User: What surface of Hypoxic response protein 1 does this 67-residue minibinder cover?

Target: MKLPPVKEAMRKSVSILGVDSTIEDAAKLMVEEDTRTIIVNNKIGNPMGLVTGGDVVKAVAKKLSPKTKISELVSKELISVDSEMDIIEAAGVMNEKGIKRLAVTDNGKLSGILSTKDVLRYSPQYIIEFSHTLDKLDGIIKKL

Starting binder: MESIEEIIENAIKKSKKIYNAYMKVDKDPDGNELSDEVLEVSKQLVEFMKSLNKKYSDKLEERKKKL

Folding the sequences together gives this model.
């Protein structure tokens, strides 16, 4: 059975900052866009990491300057997967890497972000969709 | 043998249990790192979905043989 691709479960609206941005820039963008998650792009424009609201809070607790570069908060590289990768395989990648989130690319360009929570949220719809597929096939068999 | 209705009902119950477990153990929802507790639940998610896909594939092949 063909598994749904990550693009069906991913979040398409992502906030982005470059590596030269500051903690203050990240905090402002989080408020302006009502988000707790920002993708950090490298100088070429490819996603390299995440900065979260939790990272900003920890930085303030450590008394880091608001002018500190957000690259100093990114502790692990953000892993990217293709938008057509199946969601089970993608969840496996997150488990193997010990991370909750993947960048999703379509032809090498950032297309969205997928989390373990997104896969969890999508799973009931996947179950129902399979039920409907089997019901449709049963209808065809009965007519033959 | 387990009917399709039983598979669906049990799968929905299991999905909700895994979701609730995830929400209970994930003490840093903004963070990107999997704690040992969250990783264990995420492994259960992967195994659950693999098992479910196998059951559906088997039922689909069973139906195709009737065509």

Advisor: It covers a largely hydrophobic helical face, including target Ile88, Ala91, Leu120, Tyr126, Ile127 and Phe130, and a more polar edge around target Arg36 and Gly98 to Arg101. The binder's two helices lie on the face, while their connecting loop follows the edge. All structures and binding outcomes here are computed, not measured.

User: Does the L45K variant bind more tightly than the starting design?

Advisor: No; predicted binding is far weaker. Leu45, in the binder's second helix, rests against target Val119 and Leu120. The lysine variant has no reliable bound structure, probably because a charge is costly to bury between those hydrocarbon side chains. The start remains the working design.

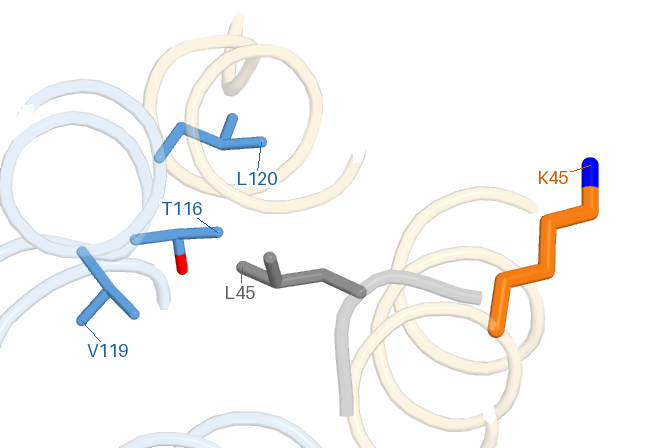
L45K overlaid on the earlier pose, with the old side chain gray, the new one orange, and target Thr116, Val119 and Leu120 blue. Dashes in these pictures mark polar contacts in a single prediction; only those that persist from model to model count as bonds in the text.

User: What would you expect from K50W+K66V?

Advisor: Expect much weaker binding, so both lysines stay. In the second helix, binder Lys50 lies against target Ile88, and binder Lys66 against target Ile141. The variant cannot be placed confidently, and this trial does not separate the bulky tryptophan's effect from the short valine's.

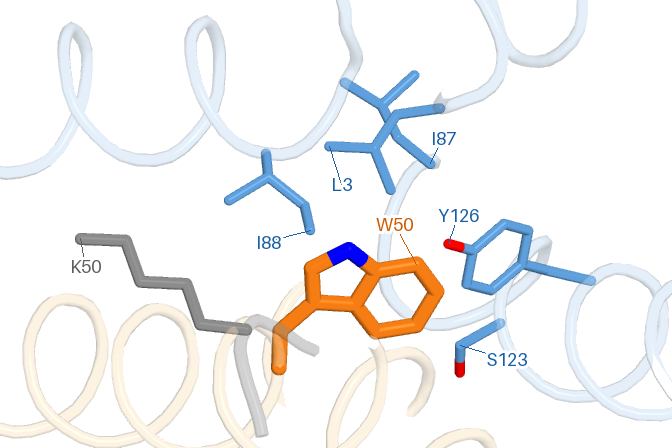
K50W overlaid on the earlier pose, near target Leu3, Ile87 and Ile88.

User: How does A11M+E33D affect the favorability of binding?

Advisor: It goes down in the prediction, and neither is kept. In the first helix, Met11 adds target Phe130 to alanine's contact with target Ile127. In the loop, Asp33 forms a salt bridge with target Lys76, which glutamate simply leans against. These apparently useful contacts do not explain the loss.

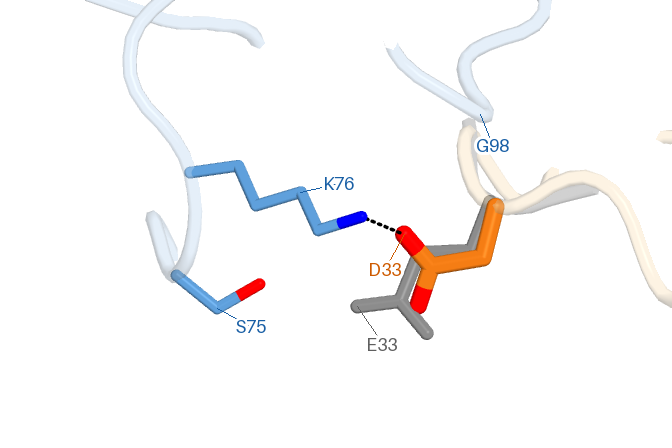
E33D with target Ser75, Lys76 and Gly98.

User: Summarize the binding consequence of R63H.

Advisor: Essentially unaltered binding is predicted. Late in the second helix, Arg63 touches target Leu137 and Ile141 and pairs with target Asp138. Histidine gives up that salt bridge but adds target Ile140, so the charge pair appears dispensable. Arginine stays.

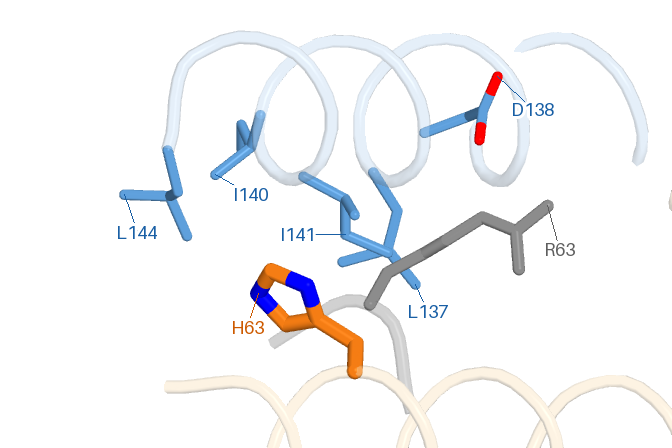
R63H with target Leu137, Asp138, Ile140 and Ile141.

User: Briefly: I4P and binding?

Advisor: No appreciable predicted effect. Binder Ile4 touches target Leu134, whereas proline finds no lasting partner. Proline usually disrupts helices, but is probably tolerated this close to the beginning of one. The working design keeps isoleucine.

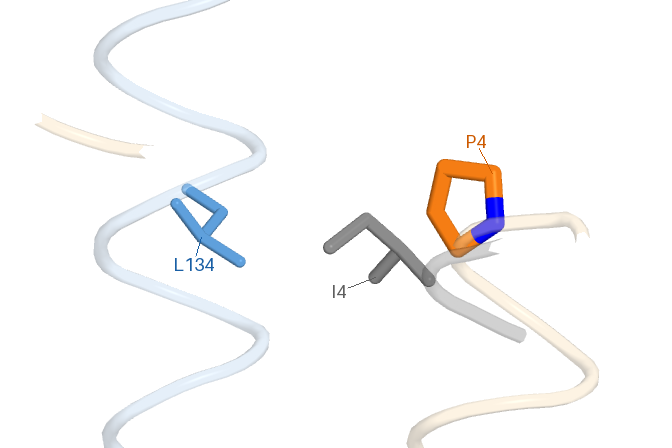
I4P with target Leu134.

User: Does S42D+V46A bind more tightly than the working design?

Advisor: No; modelled binding is far weaker, and the pair is dropped. In the second helix, Ser42 hydrogen-bonds to target Asn95 and Val46 covers target Ala91. No dependable pose emerges for the variant. Introducing a charge, removing hydrophobic bulk, or both could be responsible.

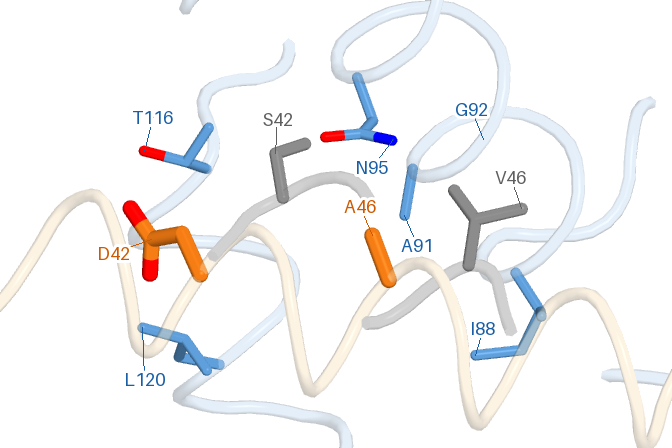
S42D+V46A with target Ile88, Ala91 and Asn95.

User: What would you expect from A11M alone?

Advisor: Expect roughly unchanged binding, so alanine stays. Methionine again extends the contact from target Ile127 to Phe130, without evident benefit. This suggests that the earlier loss with A11M+E33D comes from shortening binder Glu33, or from the combination.

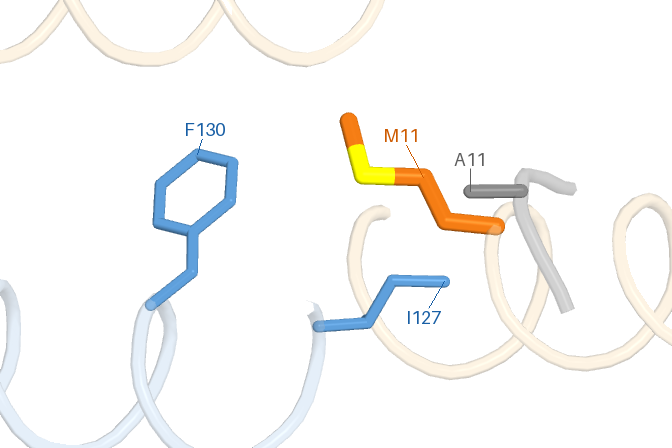
A11M with target Ile127 and Phe130.

User: How is the favorability of binding affected by Y56E?

Advisor: It is computed to be about the same. Tyr56, in the second helix, lies against target Phe130 and Leu134; glutamate meets target Met1, Phe130 and Thr133. The site may be open enough to keep a charged tip in water. Tyrosine remains in the working design.

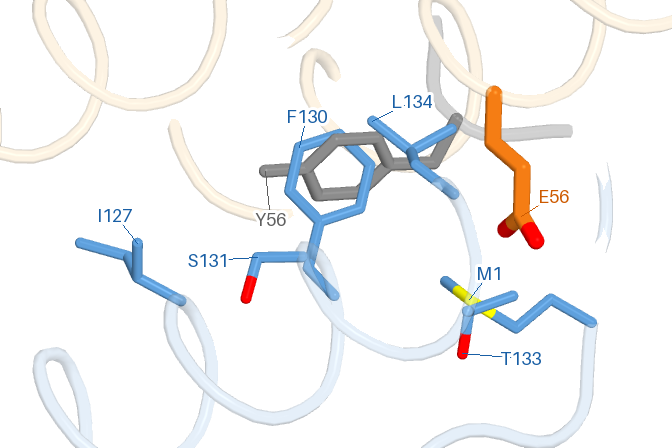
Y56E with target Met1, Phe130, Thr133 and Leu134.

User: Summarize what V46K does to binding.

Advisor: Greatly reduced binding is predicted, so valine stays. Binder Val46 sits on target Ala91, and with lysine there is no trustworthy bound arrangement. A long, charged side chain probably fits poorly over this small nonpolar residue.

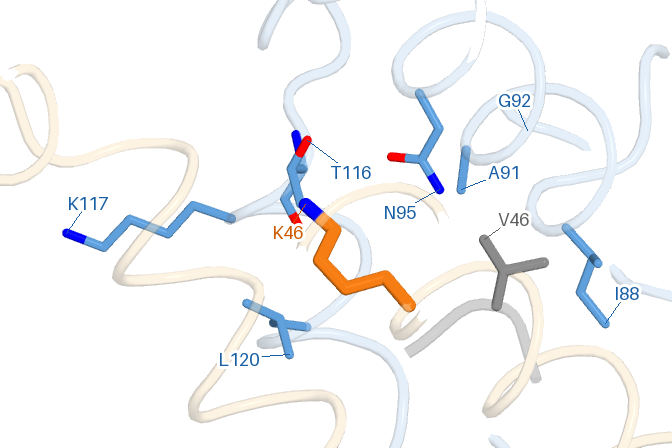
V46K overlaid on the earlier pose, near target Ile88, Ala91 and Asn95.

User: Briefly: K43Q and binding?

Advisor: No real effect is predicted. At this second-helix position, both lysine and glutamine only graze target Asn95, so removing the charge probably changes little at the interface. The replacement is not kept.

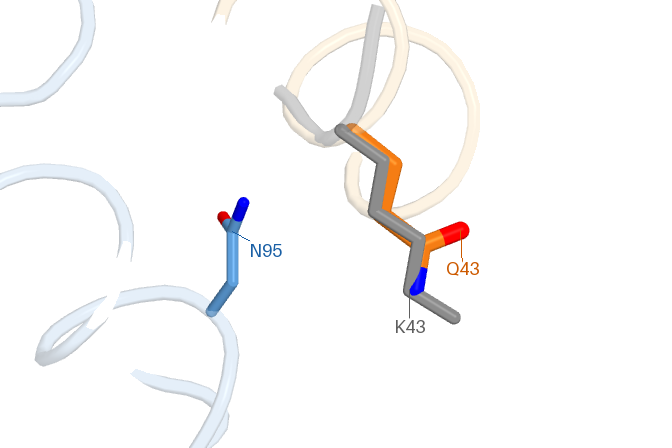
K43Q with target Asn95.

User: Does the I12F variant bind more tightly?

Advisor: Yes, it is predicted to bind more tightly. In the first helix, Ile12 reaches only target Ile127, while phenylalanine spans target Pro124, Ile127 and Ile128. The broad ring probably shields more of this hydrophobic patch from water. Binder Ile8 also gains contact with target Phe130. I12F enters the working design.

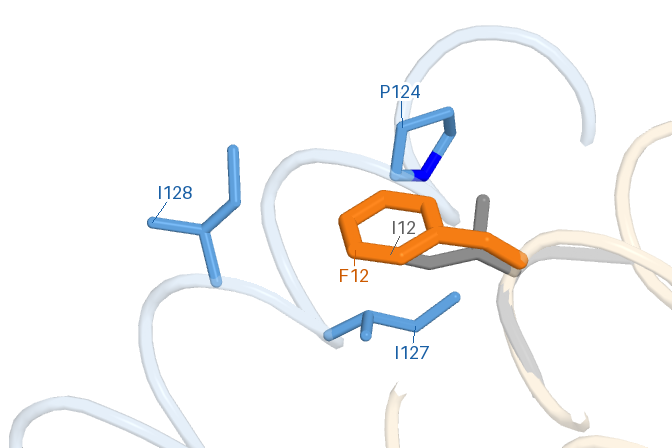
I12F with target Pro124, Ile127 and Ile128.

User: What would you expect if L39Y+M49T were applied?

Advisor: Expect weaker binding, likely; neither is kept. Both sit in the second helix. Tyr39 retains leucine's contact with target Asn95. Thr49 keeps methionine's contact with target Ile88 but trades target Tyr126 for Leu3, and binder Ser15 loses its hydrogen bond to target Ser123. Short, polar threonine may fill the site poorly, though this trial does not isolate it.

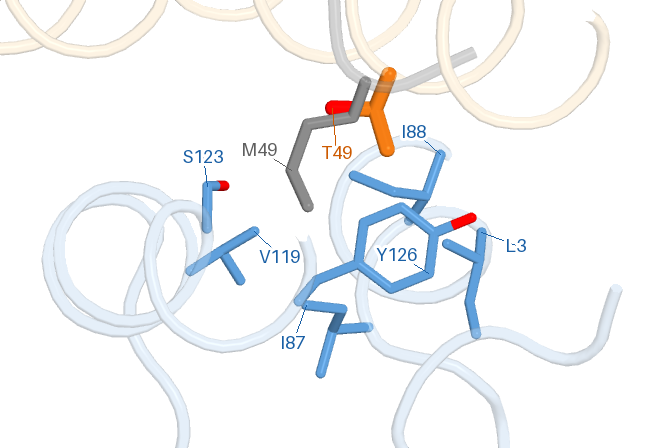
M49T with target Leu3, Ile88, Ser123 and Tyr126.

User: How does D30L affect the favorability of binding?

Advisor: It is predicted to go down. Asp30, in the binder's loop, makes a salt bridge with target Arg36 and backbone hydrogen bonds with target Thr52 and Arg101. Leucine touches target Arg36 and Gly54 but makes none of those bonds, suggesting that bulk cannot replace polar pairing here. Aspartate stays.

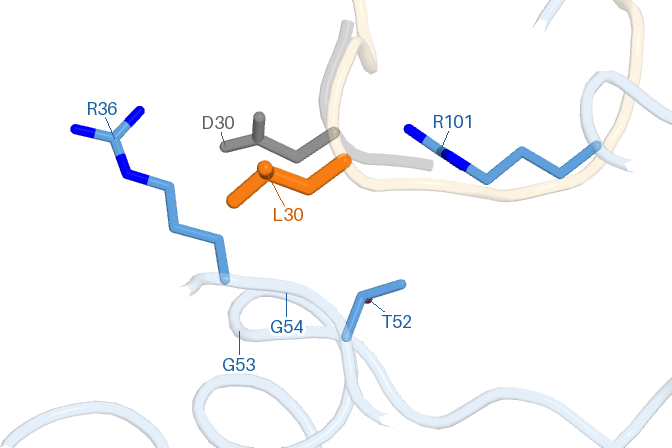
D30L with target Arg36, Thr52, Gly54 and Arg101.

User: Summarize the binding consequence of M49E.

Advisor: Sharply reduced binding, by the prediction. Binder Met49 nestles against target Ile88 and Tyr126, and the glutamate variant yields no credible pose. Stripping water from a carboxylate in such nonpolar surroundings is a likely cost. Methionine stays.

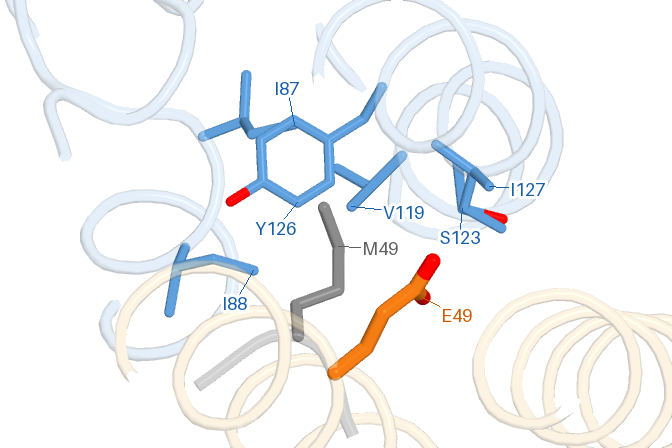
M49E overlaid on the earlier pose, near target Ile87, Ile88 and Tyr126.

User: Briefly: Y56F and binding?

Advisor: It improves predicted binding and is carried forward. In the working design, Tyr56 touches target Met1, Phe130, Thr133 and Leu134. Phenylalanine keeps the first two and exchanges the others for target Tyr126 and Ile127, while binder Leu60 gains target Met1 and Phe130. Since glutamate is tolerated in an earlier trial, the gain may reflect better seating of the ring more than the mere loss of polarity.

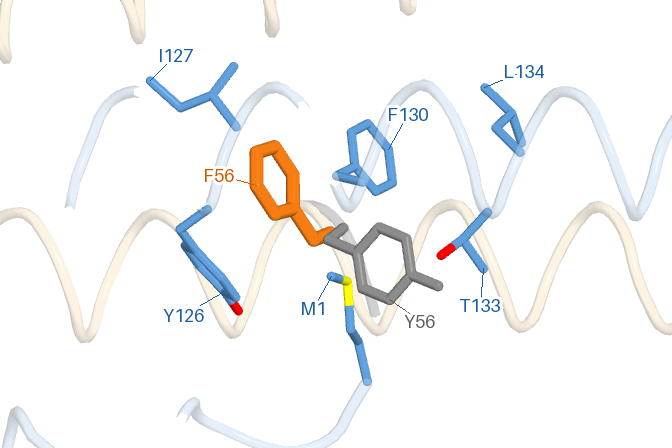
Y56F with target Met1, Tyr126, Ile127 and Phe130.

User: Does L39F+L52A bind more tightly than the working design?

Advisor: No; computed binding is far weaker, and both leucines stay. In the second helix, Leu39 meets target Asn95 and Leu52 covers target Tyr126 and Ile127. The variant's placement is uncertain. Alanine could leave a gap over that hydrophobic pair, but the added phenylalanine may also contribute.

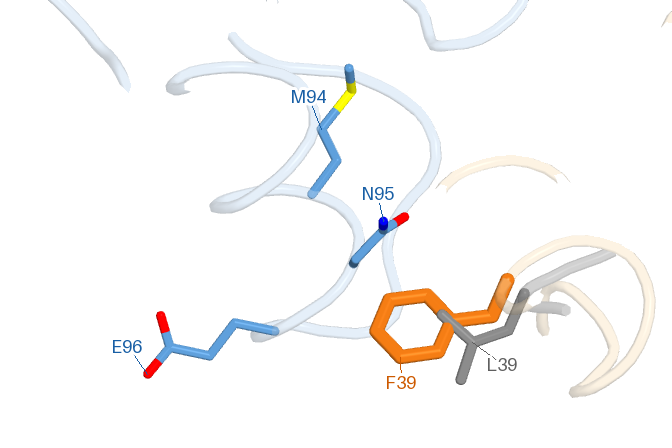
L39F overlaid on the earlier pose, near target Met94, Asn95 and Glu96.

User: What would you expect from M23D+L34M?

Advisor: Expect stronger binding, probably. In the first helix, Met23 merely rests against target Lys117, whereas aspartate forms a salt bridge with it. In the loop, Met34 preserves leucine's contacts with target Gly98, Ile99 and Lys100, including the backbone hydrogen bond to Gly98, and also reaches target Met94. Binder Tyr19 gains target Lys117 and Leu120. Charge pairing, wider packing or both may help, and the two replacements join the working design together.

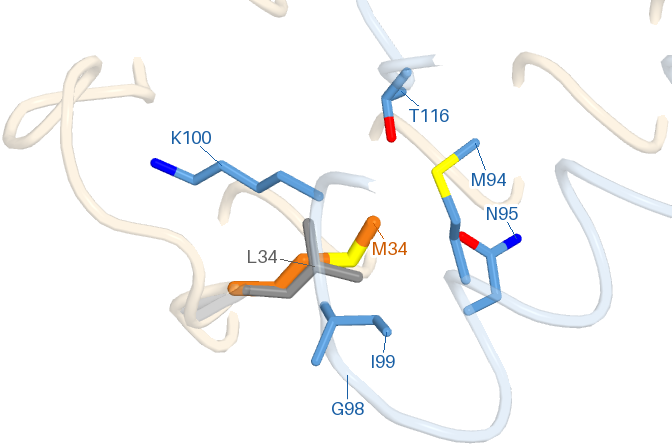
L34M with target Met94, Gly98, Ile99 and Lys100.

User: How is the favorability of binding affected by M49L+R63K?

Advisor: It is essentially unaffected in the prediction, and the pair is not adopted. Binder Leu49 holds target Ile88 but loses target Ser123 and Tyr126. Binder Lys63 preserves the salt bridge to target Asp138 and exchanges target Leu137 for Ile141. Each retains the old side chain's character, which may explain the tolerance.

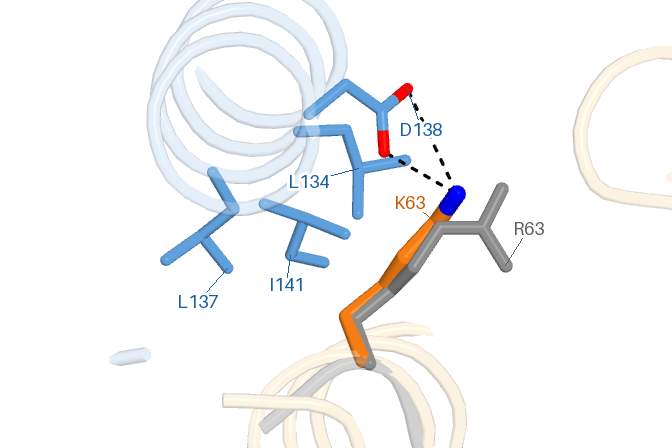
R63K with target Leu134, Leu137, Asp138 and Ile141.

User: Summarize what S42E+L52Y does to binding.

Advisor: Reduced binding is predicted, so neither is kept. Binder Glu42 still hydrogen-bonds to target Asn95 and adds target Thr116, but loses serine's backbone hydrogen bond to Asn95. Binder Tyr52 gives up leucine's hold on target Tyr126 and Ile127 without finding a stable alternative. That lost packing is a plausible cause, although the effects are not separated.

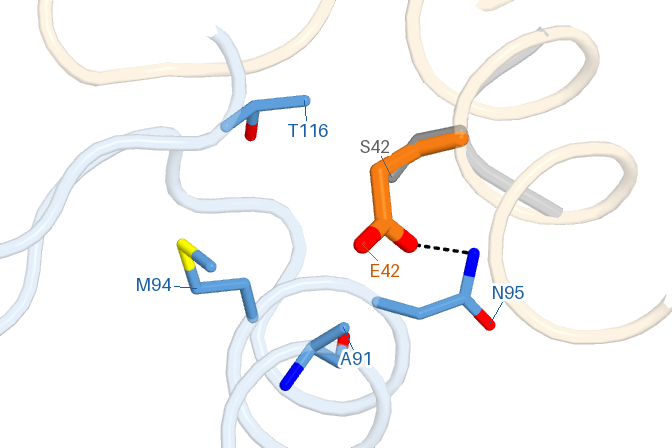
S42E with target Ala91, Met94, Asn95 and Thr116.

User: Which design is best overall, and what does this target want from a binder?

Advisor: The best carries I12F+M23D+L34M+Y56F. It is predicted to bind far better than the start, with a confidently modelled interface.

Its sequence: MESIEEIIENAFKKSKKIYNAYDKVDKDPDGNEMSDEVLEVSKQLVEFMKSLNKKFSDKLEERKKKL

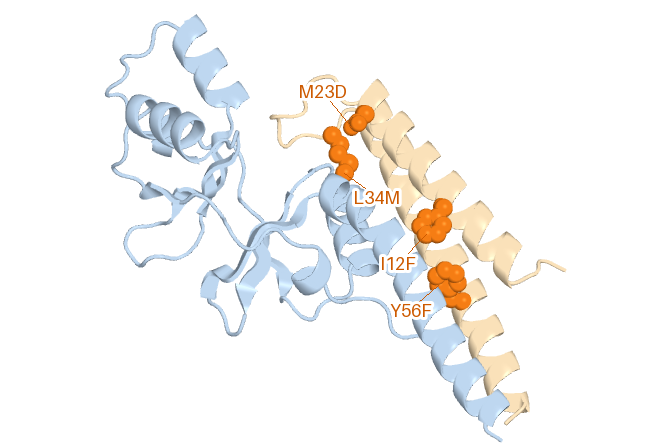
The whole complex, with the target pale blue, the binder pale orange and the I12F+M23D+L34M+Y56F side chains as orange spheres.

The predictions favor a hydrophobic center on the binder's second helix: Leu45 against target Val119 and Leu120, Val46 over target Ala91, and methionine or possibly leucine at binder position 49 against target Ile88. Binder Leu52 also appears important, though it is only changed in pairs. Phenylalanines at binder positions 12 and 56 each improve predicted binding, probably by extending the packing around target Ile127.

Around that center, they favor polar partners: binder Asp30 for target Arg36 and, on evidence from paired replacements, a small serine at binder position 42 for target Asn95 and glutamate at binder position 33 for target Lys76. Binder Asp23 and Met34 are favored together, reaching target Lys117 and Met94 respectively. Binder positions 4, 11, 43 and 63 tolerate the replacements tried, without gain.

They disfavor lysine at binder positions 45 and 46 and glutamate at 49, suggesting that charge should stay out of the center. They also argue against exchanging the loop's Asp30 for a hydrophobic residue and, less directly, against shrinking the side chains at binder positions 46, 49 and 52.